# Supplementary Note: Sequential Mutation of a Nanobody Against a Nudix Hydrolase Domain-Containing Protein

The target is a Nudix hydrolase domain-containing protein from Bacteria.

Target sequence: MSFHYVVRSVVLSENQLLAVRVVGDDKFFLPGGHIEFGEPAKHALRREFQEELGITADVGAFLGAVENEWMEKSERQCEVNLLFTASSPNLVASELVISKEPHLEFLWLPLTEQGLASLYPPSLRTWLVSLAGQKINLENTELVAFWGSDLVKGN

Starting nanobody, the first baseline: QVQLAETGGGLVQPGGARTLSCAASESDFSKLIMGWYRQAPGKPRELVAEILIDGRTYYGDSLKGRFTISRDNAANTVNLQMNNLAPEDTALYYCNAIVIYRFGHRRYWGQGTQVTVSS

Co-folded model of the target and the binder:
């Protein structure tokens, strides 16, 4: 049984969301990756952008979390994803985002129910769509952090 | 839980050759994407080679066809044949494994093995 500690980014441009997939796969996920032992979450997200895209990302505010699970060789895997805003002058929807890692492909998805139909985990989709046309304002203390769980879907 | 152990590093003369090997602790090795990265002092880690589960291979731009990645799924190993080594190839070489899962992927690193090309 394993627990995964992961950081993910919400990168928005022109009402589109930056997503990533493994080349040849149909499923998209948010850019990011595993936080290493002793590594602060924001540092891990900056490192992943450097490794995967070769850019220095501006990692912003904490948006919330989503948890999920899967089975791997009959062993349960559980995961929590910490969600942050991220941006860079190099990340605009009018430009191709070129991966430095050949197994990854980055694409801009329309921030709509249909545009996010292949984004995982599914519990993110409605919340992300609700961000369309909004400027993320995290200086406002009235914001409630997002919480999602694929674990509760079967209940 | 993929654990990776690199072997084959060491000192080599310019123009020489060397094979790096990486053993993986994974019963379903054939479903891993395997690769090699390197990091020279004061430089960012860079891709050397990657081999996908279907056998397709990719190489870093600066290698000029001198390196070959291969995998042996029966032995749970990935190898990097390096030919015509030059001082600019001096670096710590890391084995890398990628596990694809339902909502993303996870990357595992080895501890690295040093290759030093004497000038």
């Amino acid at each position: 049984m394993s627990f995964h500690y992961v950081v993910r980014s919400v990168v928005l441009s022109e009402n589109q969301l930056l997503a990533v997939r493994v080349v040849g796969d149909d499923k998209f996920f948010l850019p990011g990756g595993h936080i290493e032992f002793g590594e602060p979450a924001k540092h891990a997200l900056r490192r992943e952008f450097q490794e995967e895209l070769g850019i220095t990302a501006d990692v912003g505010a904490f948006l919330g979390a989503v948890e999920n699970e899967w089975m791997e060789k009959s062993e349960r895997q559980c995961e929590v994803n910490l969600l942050f805003t991220a941006s860079s002058p190099n990340l605009v929807a009018s430009e191709l985002v070129i991966s430095k890692e050949p197994h990854l492909e980055f694409l801009w998805l329309p921030l709509t129910e249909q545009g996010l139909a292949s984004l995982y985990p599914p519990s993110l989709r409605t919340w992300l769509v609700s961000l369309a046309g909004q400027k993320i304002n995290l200086e406002n203390t009235e914001l409630v952090a997002f919480w999602g769980s694929d674990l509760v879907k079967g209940n | 839980q993929v654990q990776l152990a690199e072997t084959g590093g060491g000192l080599v003369q310019p123009g020489g050759a060397r094979t790096l090997s990486c053993a993986a602790s994974e019963s379903d090795f054939s479903k891993l994407i395997m690769g090699w990265y390197r990091q020279a002092p004061g430089k960012p880690r860079e891709l050397v080679a990657e081999i996908l589960i279907d056998g397709r291979t990719y190489y870093g731009d600066s290698l000029k066809g001198r390196f070959t990645i291969s995998r042996d799924n029966a032995a749970n190993t990935v190898n990097l044949q390096m030919n015509n080594l030059a001082p600019e190839d001096t670096a710590l070489y890391y084995c890398n494994a990628i596990v694809i899962y339902r909502f993303g992927h996870r990357r595992y690193w080895g501890q690295g093995t040093q290759v030093t090309v004497s000038s």

No measured binding data enter this note; the structures and the effects of every mutation are computed predictions.

## 1. L52F/Y101G/H105R

This variant changes L52 in CDR2 and Y101 and H105 in CDR3. It is binding to the target that is assessed for L52F/Y101G/H105R; the variant is predicted to bind more strongly than the baseline. In the baseline, L52 rests on the target's H103, Y101 lies against H34 and W70, and H105 sits on F29 and L104. F52 now covers P102 as well as H103, while G101 has no steady contact. R105 reaches V22 and L104, forms salt bridges with E48, E52 and E101, and hydrogen-bonds to H103. The likeliest gain is the positive charge of R105 among target acids, but the three mutations are not separated. All three carry forward.

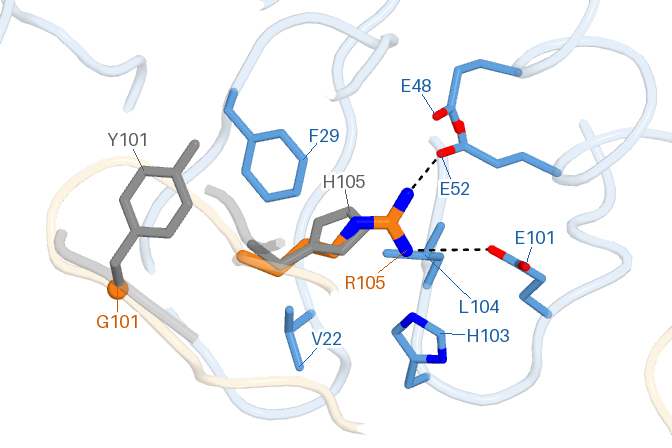
Close-up of H105R and Y101G, with the old side chains gray, the new ones orange and target residues including E48, E52, E101 and H103 blue. Here and below, any dashes link polar atoms that lie close in one sampled model; the description keeps to bonds found in a majority of the models.

## 2. F52L/G104S/Y108H

This variant returns F52 in CDR2 to leucine and alters G104 and Y108 in CDR3. The F52L/G104S/Y108H combination is predicted to compromise affinity for the target severely. In the baseline, F52 lies over the target's P102 and H103, whereas G104 and Y108 only graze F29 and E72. The model gives the variant no dependable placement, so it has no new contacts to interpret. Losing the aromatic ring at 52 may contribute, but leucine was present in the starting design, and the old contacts do not explain so large a drop. The baseline stays unchanged.

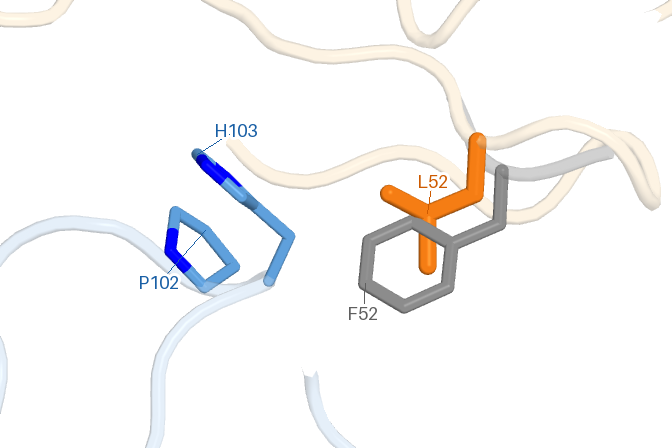
Close-up of F52L beside the target's P102 and H103.

## 3. I98R/I100L/R102K

All three mutations fall in CDR3. Under I98R/I100L/R102K, the interface with the target is predicted to become much weaker. In the baseline, I98 contacts the target's H103, I100 contacts V22, and R102 makes only marginal contact with K27 and W70. The variant has no reliably modelled pose. I98R is a plausible contributor, since it puts a charge where an apolar side chain had been, while the other two changes are milder in character. That remains an inference, because the mutations were made together. None is kept.

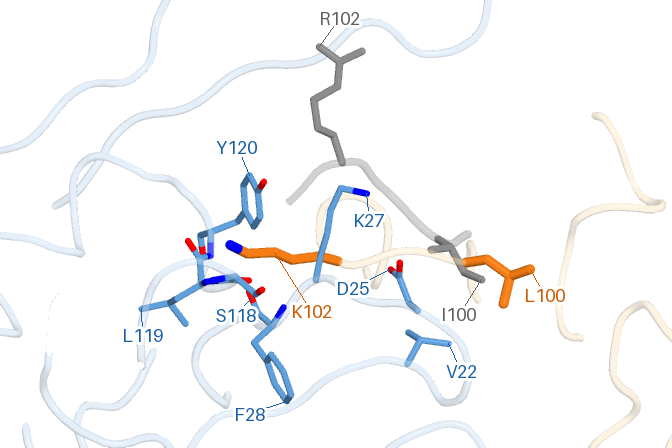
Close-up of R102K and I100L, with the variant laid onto the earlier design's pose near the target's V22, K27 and Y120.

## 4. Y58V

Y58 lies in CDR2, against the target's P102. Carrying Y58V, the binder is predicted to form an interaction with the target that is weaker than that of the baseline. V58 still touches P102, but it is smaller and has no aromatic ring, so it probably covers the proline less well. There are changes at a distance too: the binder's Y37 loses its hydrogen bond to the target's E101, and R105 loses the one to H103, while R106 gains contact with H34. As the only mutation here, Y58V is answerable for the overall loss. Y58 is retained.

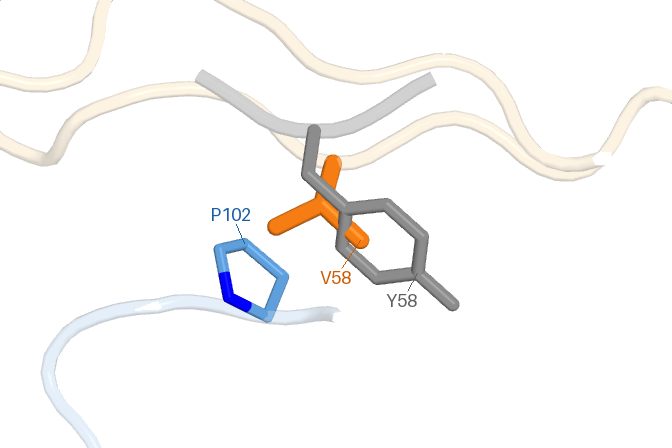
Close-up of Y58V at the target's P102.

## 5. E26Y/R105L

This variant pairs a CDR1 mutation, E26Y, with a CDR3 mutation, R105L. It is binding to the target that is assessed, and the E26Y/R105L variant is predicted to bind less strongly than the baseline. E26 makes only slight contact with the target's K73; Y26 instead hydrogen-bonds to E72. At 105, the arginine's salt bridges with E48, E52 and E101 and its hydrogen bond to H103 disappear, leaving L105 against V22 alone. An uncharged side chain cannot replace those ionic contacts, which probably outweighs the new bond at 26, though the pair is not separated. The baseline keeps E26 and R105.

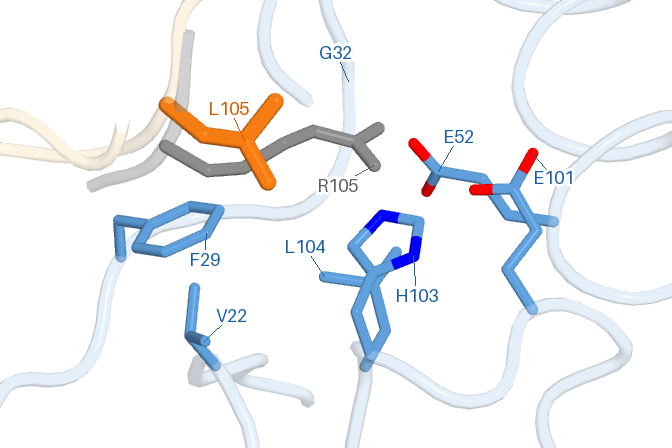
Close-up of R105L, with the target's V22, E52, E101 and H103 among the residues drawn.

## 6. I98F/R106K

Both mutations are in CDR3. The I98F/R106K pair is predicted to compromise affinity for the target severely. The baseline's I98 lies against the target's H103, and its R106 against W70. With the variant, the model settles on no trustworthy pose, so neither replacement has contacts to compare. Phenylalanine is bulkier than isoleucine and may not fit at 98, whereas R106K preserves the positive charge. The contacts cannot show which change matters, or why the loss is so large. Both are dropped.

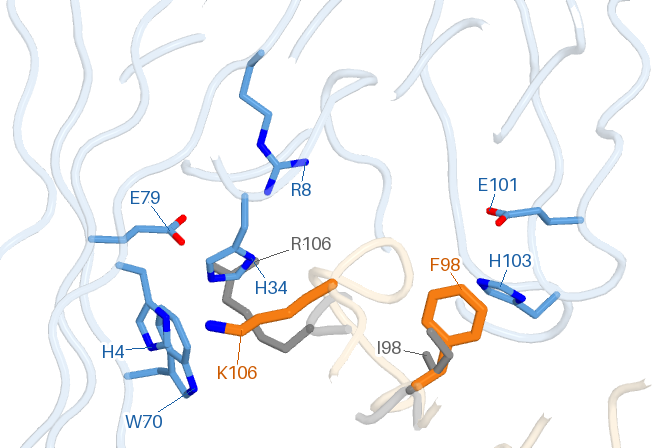
Close-up of R106K and I98F, with the variant laid onto the earlier design's pose near the target's H34, W70 and H103.

## 7. E50D/F103M/R107Y

E50 is in CDR2; F103 and R107 are in CDR3. Under E50D/F103M/R107Y, the interface with the target is predicted to become much weaker. In the baseline, E50 contacts H103 of the target and hydrogen-bonds to both its side chain and its backbone. F103 spreads over N68, E69, W70, Y120 and P121, and R107 forms a salt bridge with E101. No confident placement emerges for the variant. R107Y removes a positive charge facing an acid, a reasonable cause for concern, but this combination cannot isolate it. The baseline is unchanged.

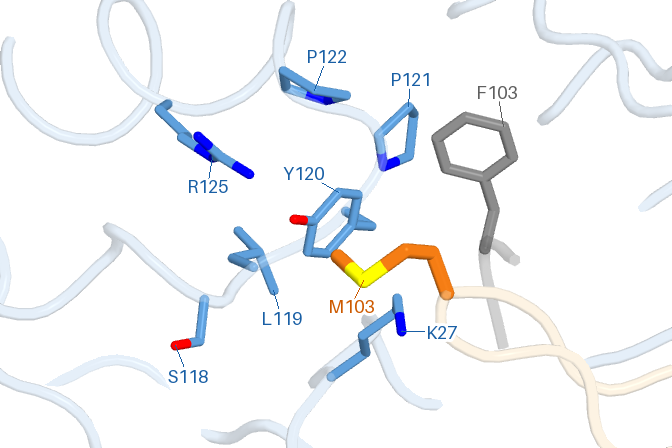
Close-up of F103M, with the variant laid onto the earlier design's pose near the target's K27, Y120 and P121.

## 8. V99L/R105I

Both mutations are in CDR3. Carrying V99L/R105I, the binder is predicted to form an interaction with the target that is weaker than that of the baseline. V99 scarcely meets the target's E72, and L99 makes fuller contact with it. I105, however, has only marginal contact with V22, H34 and H103, and the arginine's salt bridges with E48, E52 and E101 are gone, as is its hydrogen bond to H103. The lost charge at 105 is the probable main cost, although V99L was not tested separately. Neither mutation is kept.

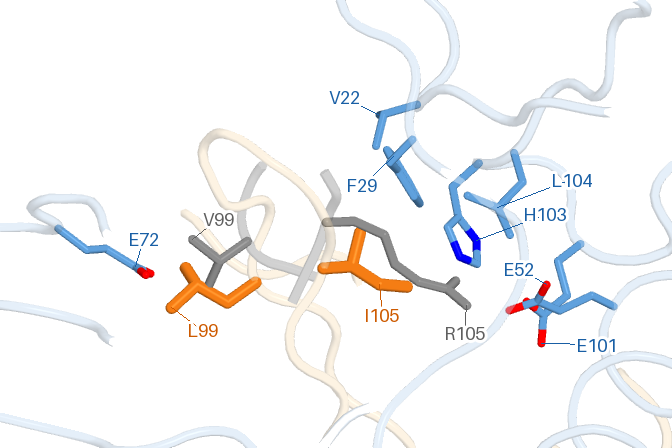
Close-up of R105I and V99L, with the target's E52, E72, E101 and H103 among the residues drawn.

## 9. S27R/E50D/F103M

S27 is in CDR1, E50 in CDR2 and F103 in CDR3. It is binding to the target that is assessed, and the S27R/E50D/F103M variant is predicted to bind about as strongly as the baseline. S27 has only slight contact with the target's K73, while R27 forms a salt bridge with E75. D50 loses the glutamate's contact and hydrogen bonds with H103. M103 keeps W70 and Y120, gives up N68, E69 and P121, and reaches K27 and F29. The new charge pair at 27 may offset the loss at 50. E50D and F103M are therefore tolerated in this setting, but the baseline does not adopt them.

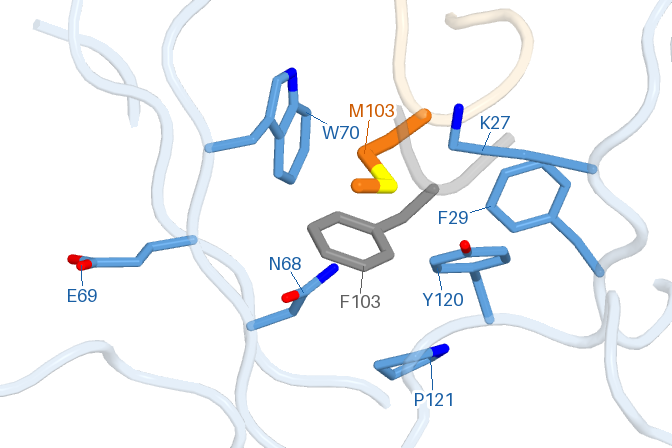
Close-up of F103M near the target's K27, F29, W70 and Y120.

## 10. R107K

R107 is in CDR3, where it forms a salt bridge with the target's E101. The R107K mutation is predicted to boost affinity for the target. K107 keeps the bridge to E101 and adds E48 and E51. Both side chains are positively charged, so the benefit probably comes from lysine meeting more of the acidic cluster. The binder's R106 also gains contact with H34, while Y37 loses contact with E101 and F103 with E69. This is a single mutation, so the predicted gain belongs to it. K107 joins the baseline.

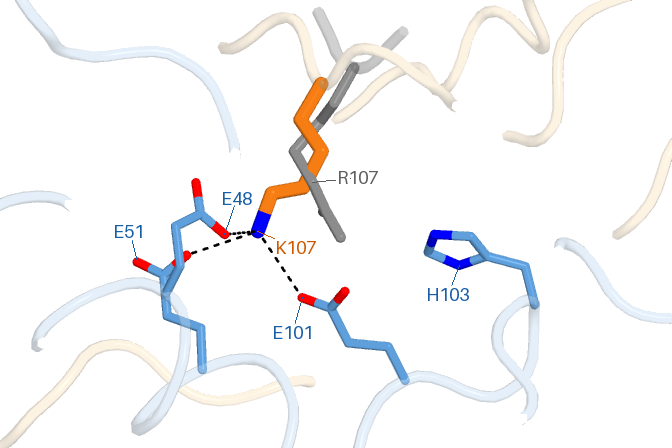
Close-up of R107K among the target's E48, E51, E101 and H103.

## 11. I98N/I100E/F103Y

All three mutations are in CDR3. Under I98N/I100E/F103Y, the interface with the target is predicted to become much weaker. In the baseline, I98 rests on the target's H103 and I100 on V22. F103 covers N68, W70, Y120 and P121, and its backbone hydrogen-bonds to R8. The variant yields no dependable pose. Placing polar N98 and charged E100 where apolar side chains had been is a likely problem, though their shares, and that of F103Y, remain unknown. The baseline keeps all three original residues.

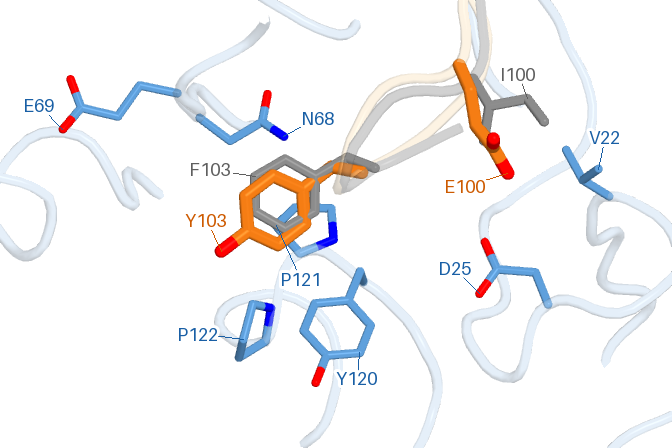
Close-up of F103Y and I100E near the target's V22, N68, Y120 and P121.

## 12. R102I

R102 is in CDR3, in slight contact with the target's K27 and W70. Carrying R102I, the binder is predicted to form an interaction with the target that essentially matches that of the baseline. I102 settles against K27 and no longer touches W70. The arginine had no salt bridge to lose, which fits the small effect of removing its charge. The mutation is not carried forward from this variant.

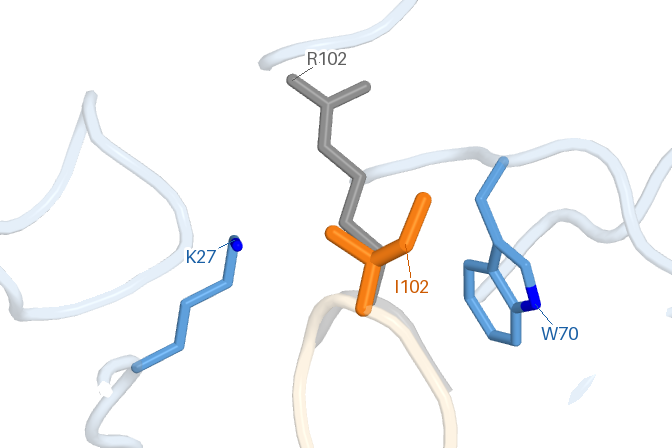
Close-up of R102I beside the target's K27 and W70.

## 13. G101Y/F103V

Both mutations are in CDR3, and G101Y restores the starting residue. It is binding to the target that is assessed, and the G101Y/F103V variant is predicted to bind more strongly than the baseline. G101 barely meets the target's W70, whereas Y101 lies against W70 and E72. V103 gives up N68, W70 and P121 but keeps Y120 and gains K27 and F29. The binder's R106 loses its contact with H4 and its salt bridge with E72. A tyrosine ring beside W70 offers a plausible benefit, but the two mutations are not separated. Both carry forward.

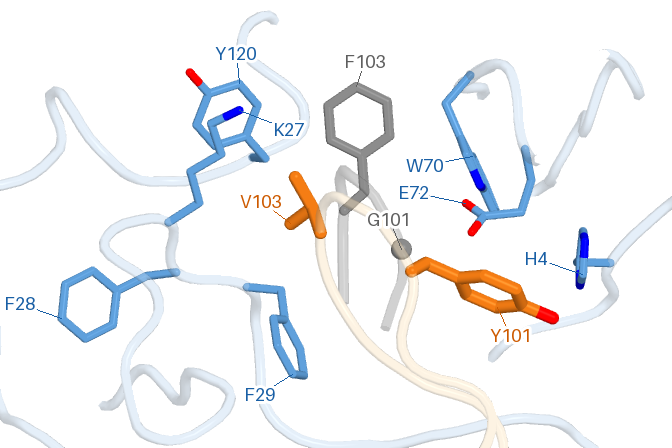
Close-up of F103V and G101Y, with the target's K27, F29, W70 and E72 among the residues drawn.

## 14. I53P/I98V/R102I

I53 is in CDR2; I98 and R102 are in CDR3. The I53P/I98V/R102I combination is predicted to boost affinity for the target. Neither I53 nor P53 has steady target contact, and V98 keeps the isoleucine's place against H103. R102 sits near the like-charged K27; I102 removes that charge and makes light contact with D25, K27, M71 and E72. Relief of repulsion may help, although R102I alone had little effect on an earlier baseline. Elsewhere, the binder's I33 gains H103, and Y37 and K107 gain packing contact with E101, while E50 loses its hydrogen bond to the H103 backbone. Individual credit is unresolved, and all three mutations enter the baseline.

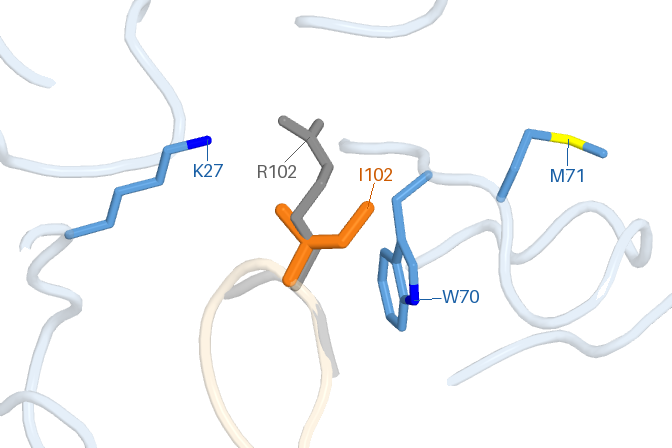
Close-up of R102I near the target's K27, W70 and M71.

## 15. R105K

R105 is in CDR3, contacting the target's V22 and L104, forming salt bridges with E52 and E101, and hydrogen-bonding to H103. Under R105K, the interface with the target is predicted to become much weaker. K105 retains L104 and E52 and gains F29 and E48, but loses V22, E101 and the hydrogen bond to H103. Positive charge alone is evidently not enough here; arginine's greater hydrogen-bonding capacity may matter, though the contacts do not fully explain the size of the loss. The mutation is rejected.

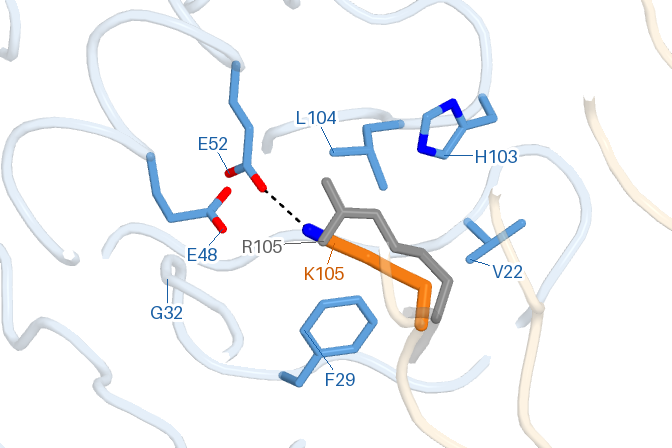
Close-up of R105K, with the target's V22, E48, E52 and H103 among the residues drawn.

## Final design and what this target wants

The best design overall is variant 14, predicted to bind far more strongly than the starting nanobody. Relative to that start, it carries L52F/I53P/I98V/R102I/F103V/H105R/K107 in place of R107, with Y101 restored.

Final sequence: QVQLAETGGGLVQPGGARTLSCAASESDFSKLIMGWYRQAPGKPRELVAEIFPDGRTYYGDSLKGRFTISRDNAANTVNLQMNNLAPEDTALYYCNAVVIYIVGRRKYWGQGTQVTVSS

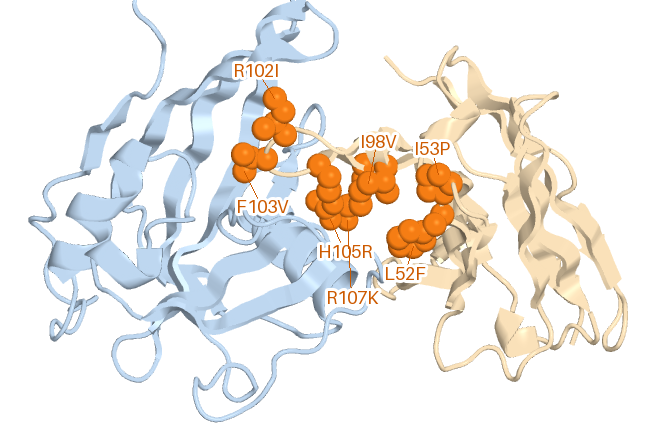
The whole final complex, with the target pale blue, the binder pale orange and the side chains that differ from the start shown as orange spheres.

The predictions favor a binder that pairs positive charge with the target's acidic cluster and lays apolar or aromatic side chains on the neighboring surface. Position 105 wants arginine, which links E52 and E101 to H103. Lysine is much worse there, and leucine and isoleucine appear only in weaker variants. Position 107 favors lysine over arginine, next to E48, E51 and E101; tyrosine appears only in a failed combination.

Along P102 and H103, position 58 favors tyrosine over valine. Phenylalanine at 52 is supported, though only by combinations. Position 98 accepts compact, apolar isoleucine or valine, while arginine, asparagine and phenylalanine all occur in much weaker variants. Isoleucine at 100, facing V22, is best left alone: leucine and glutamate there were tried only in failed combinations.

Around K27, F29 and Y120, position 103 has some latitude, with valine present in the best design and methionine tolerated in one combination. Position 102 does not need its arginine. Position 101 remains open, since both glycine and tyrosine arrived in improved variants.

The main things to avoid are losing arginine at 105, placing charged or polar groups at 98, and trimming the aromatic side chain at 58. Where mutations were tested only together, these preferences remain provisional.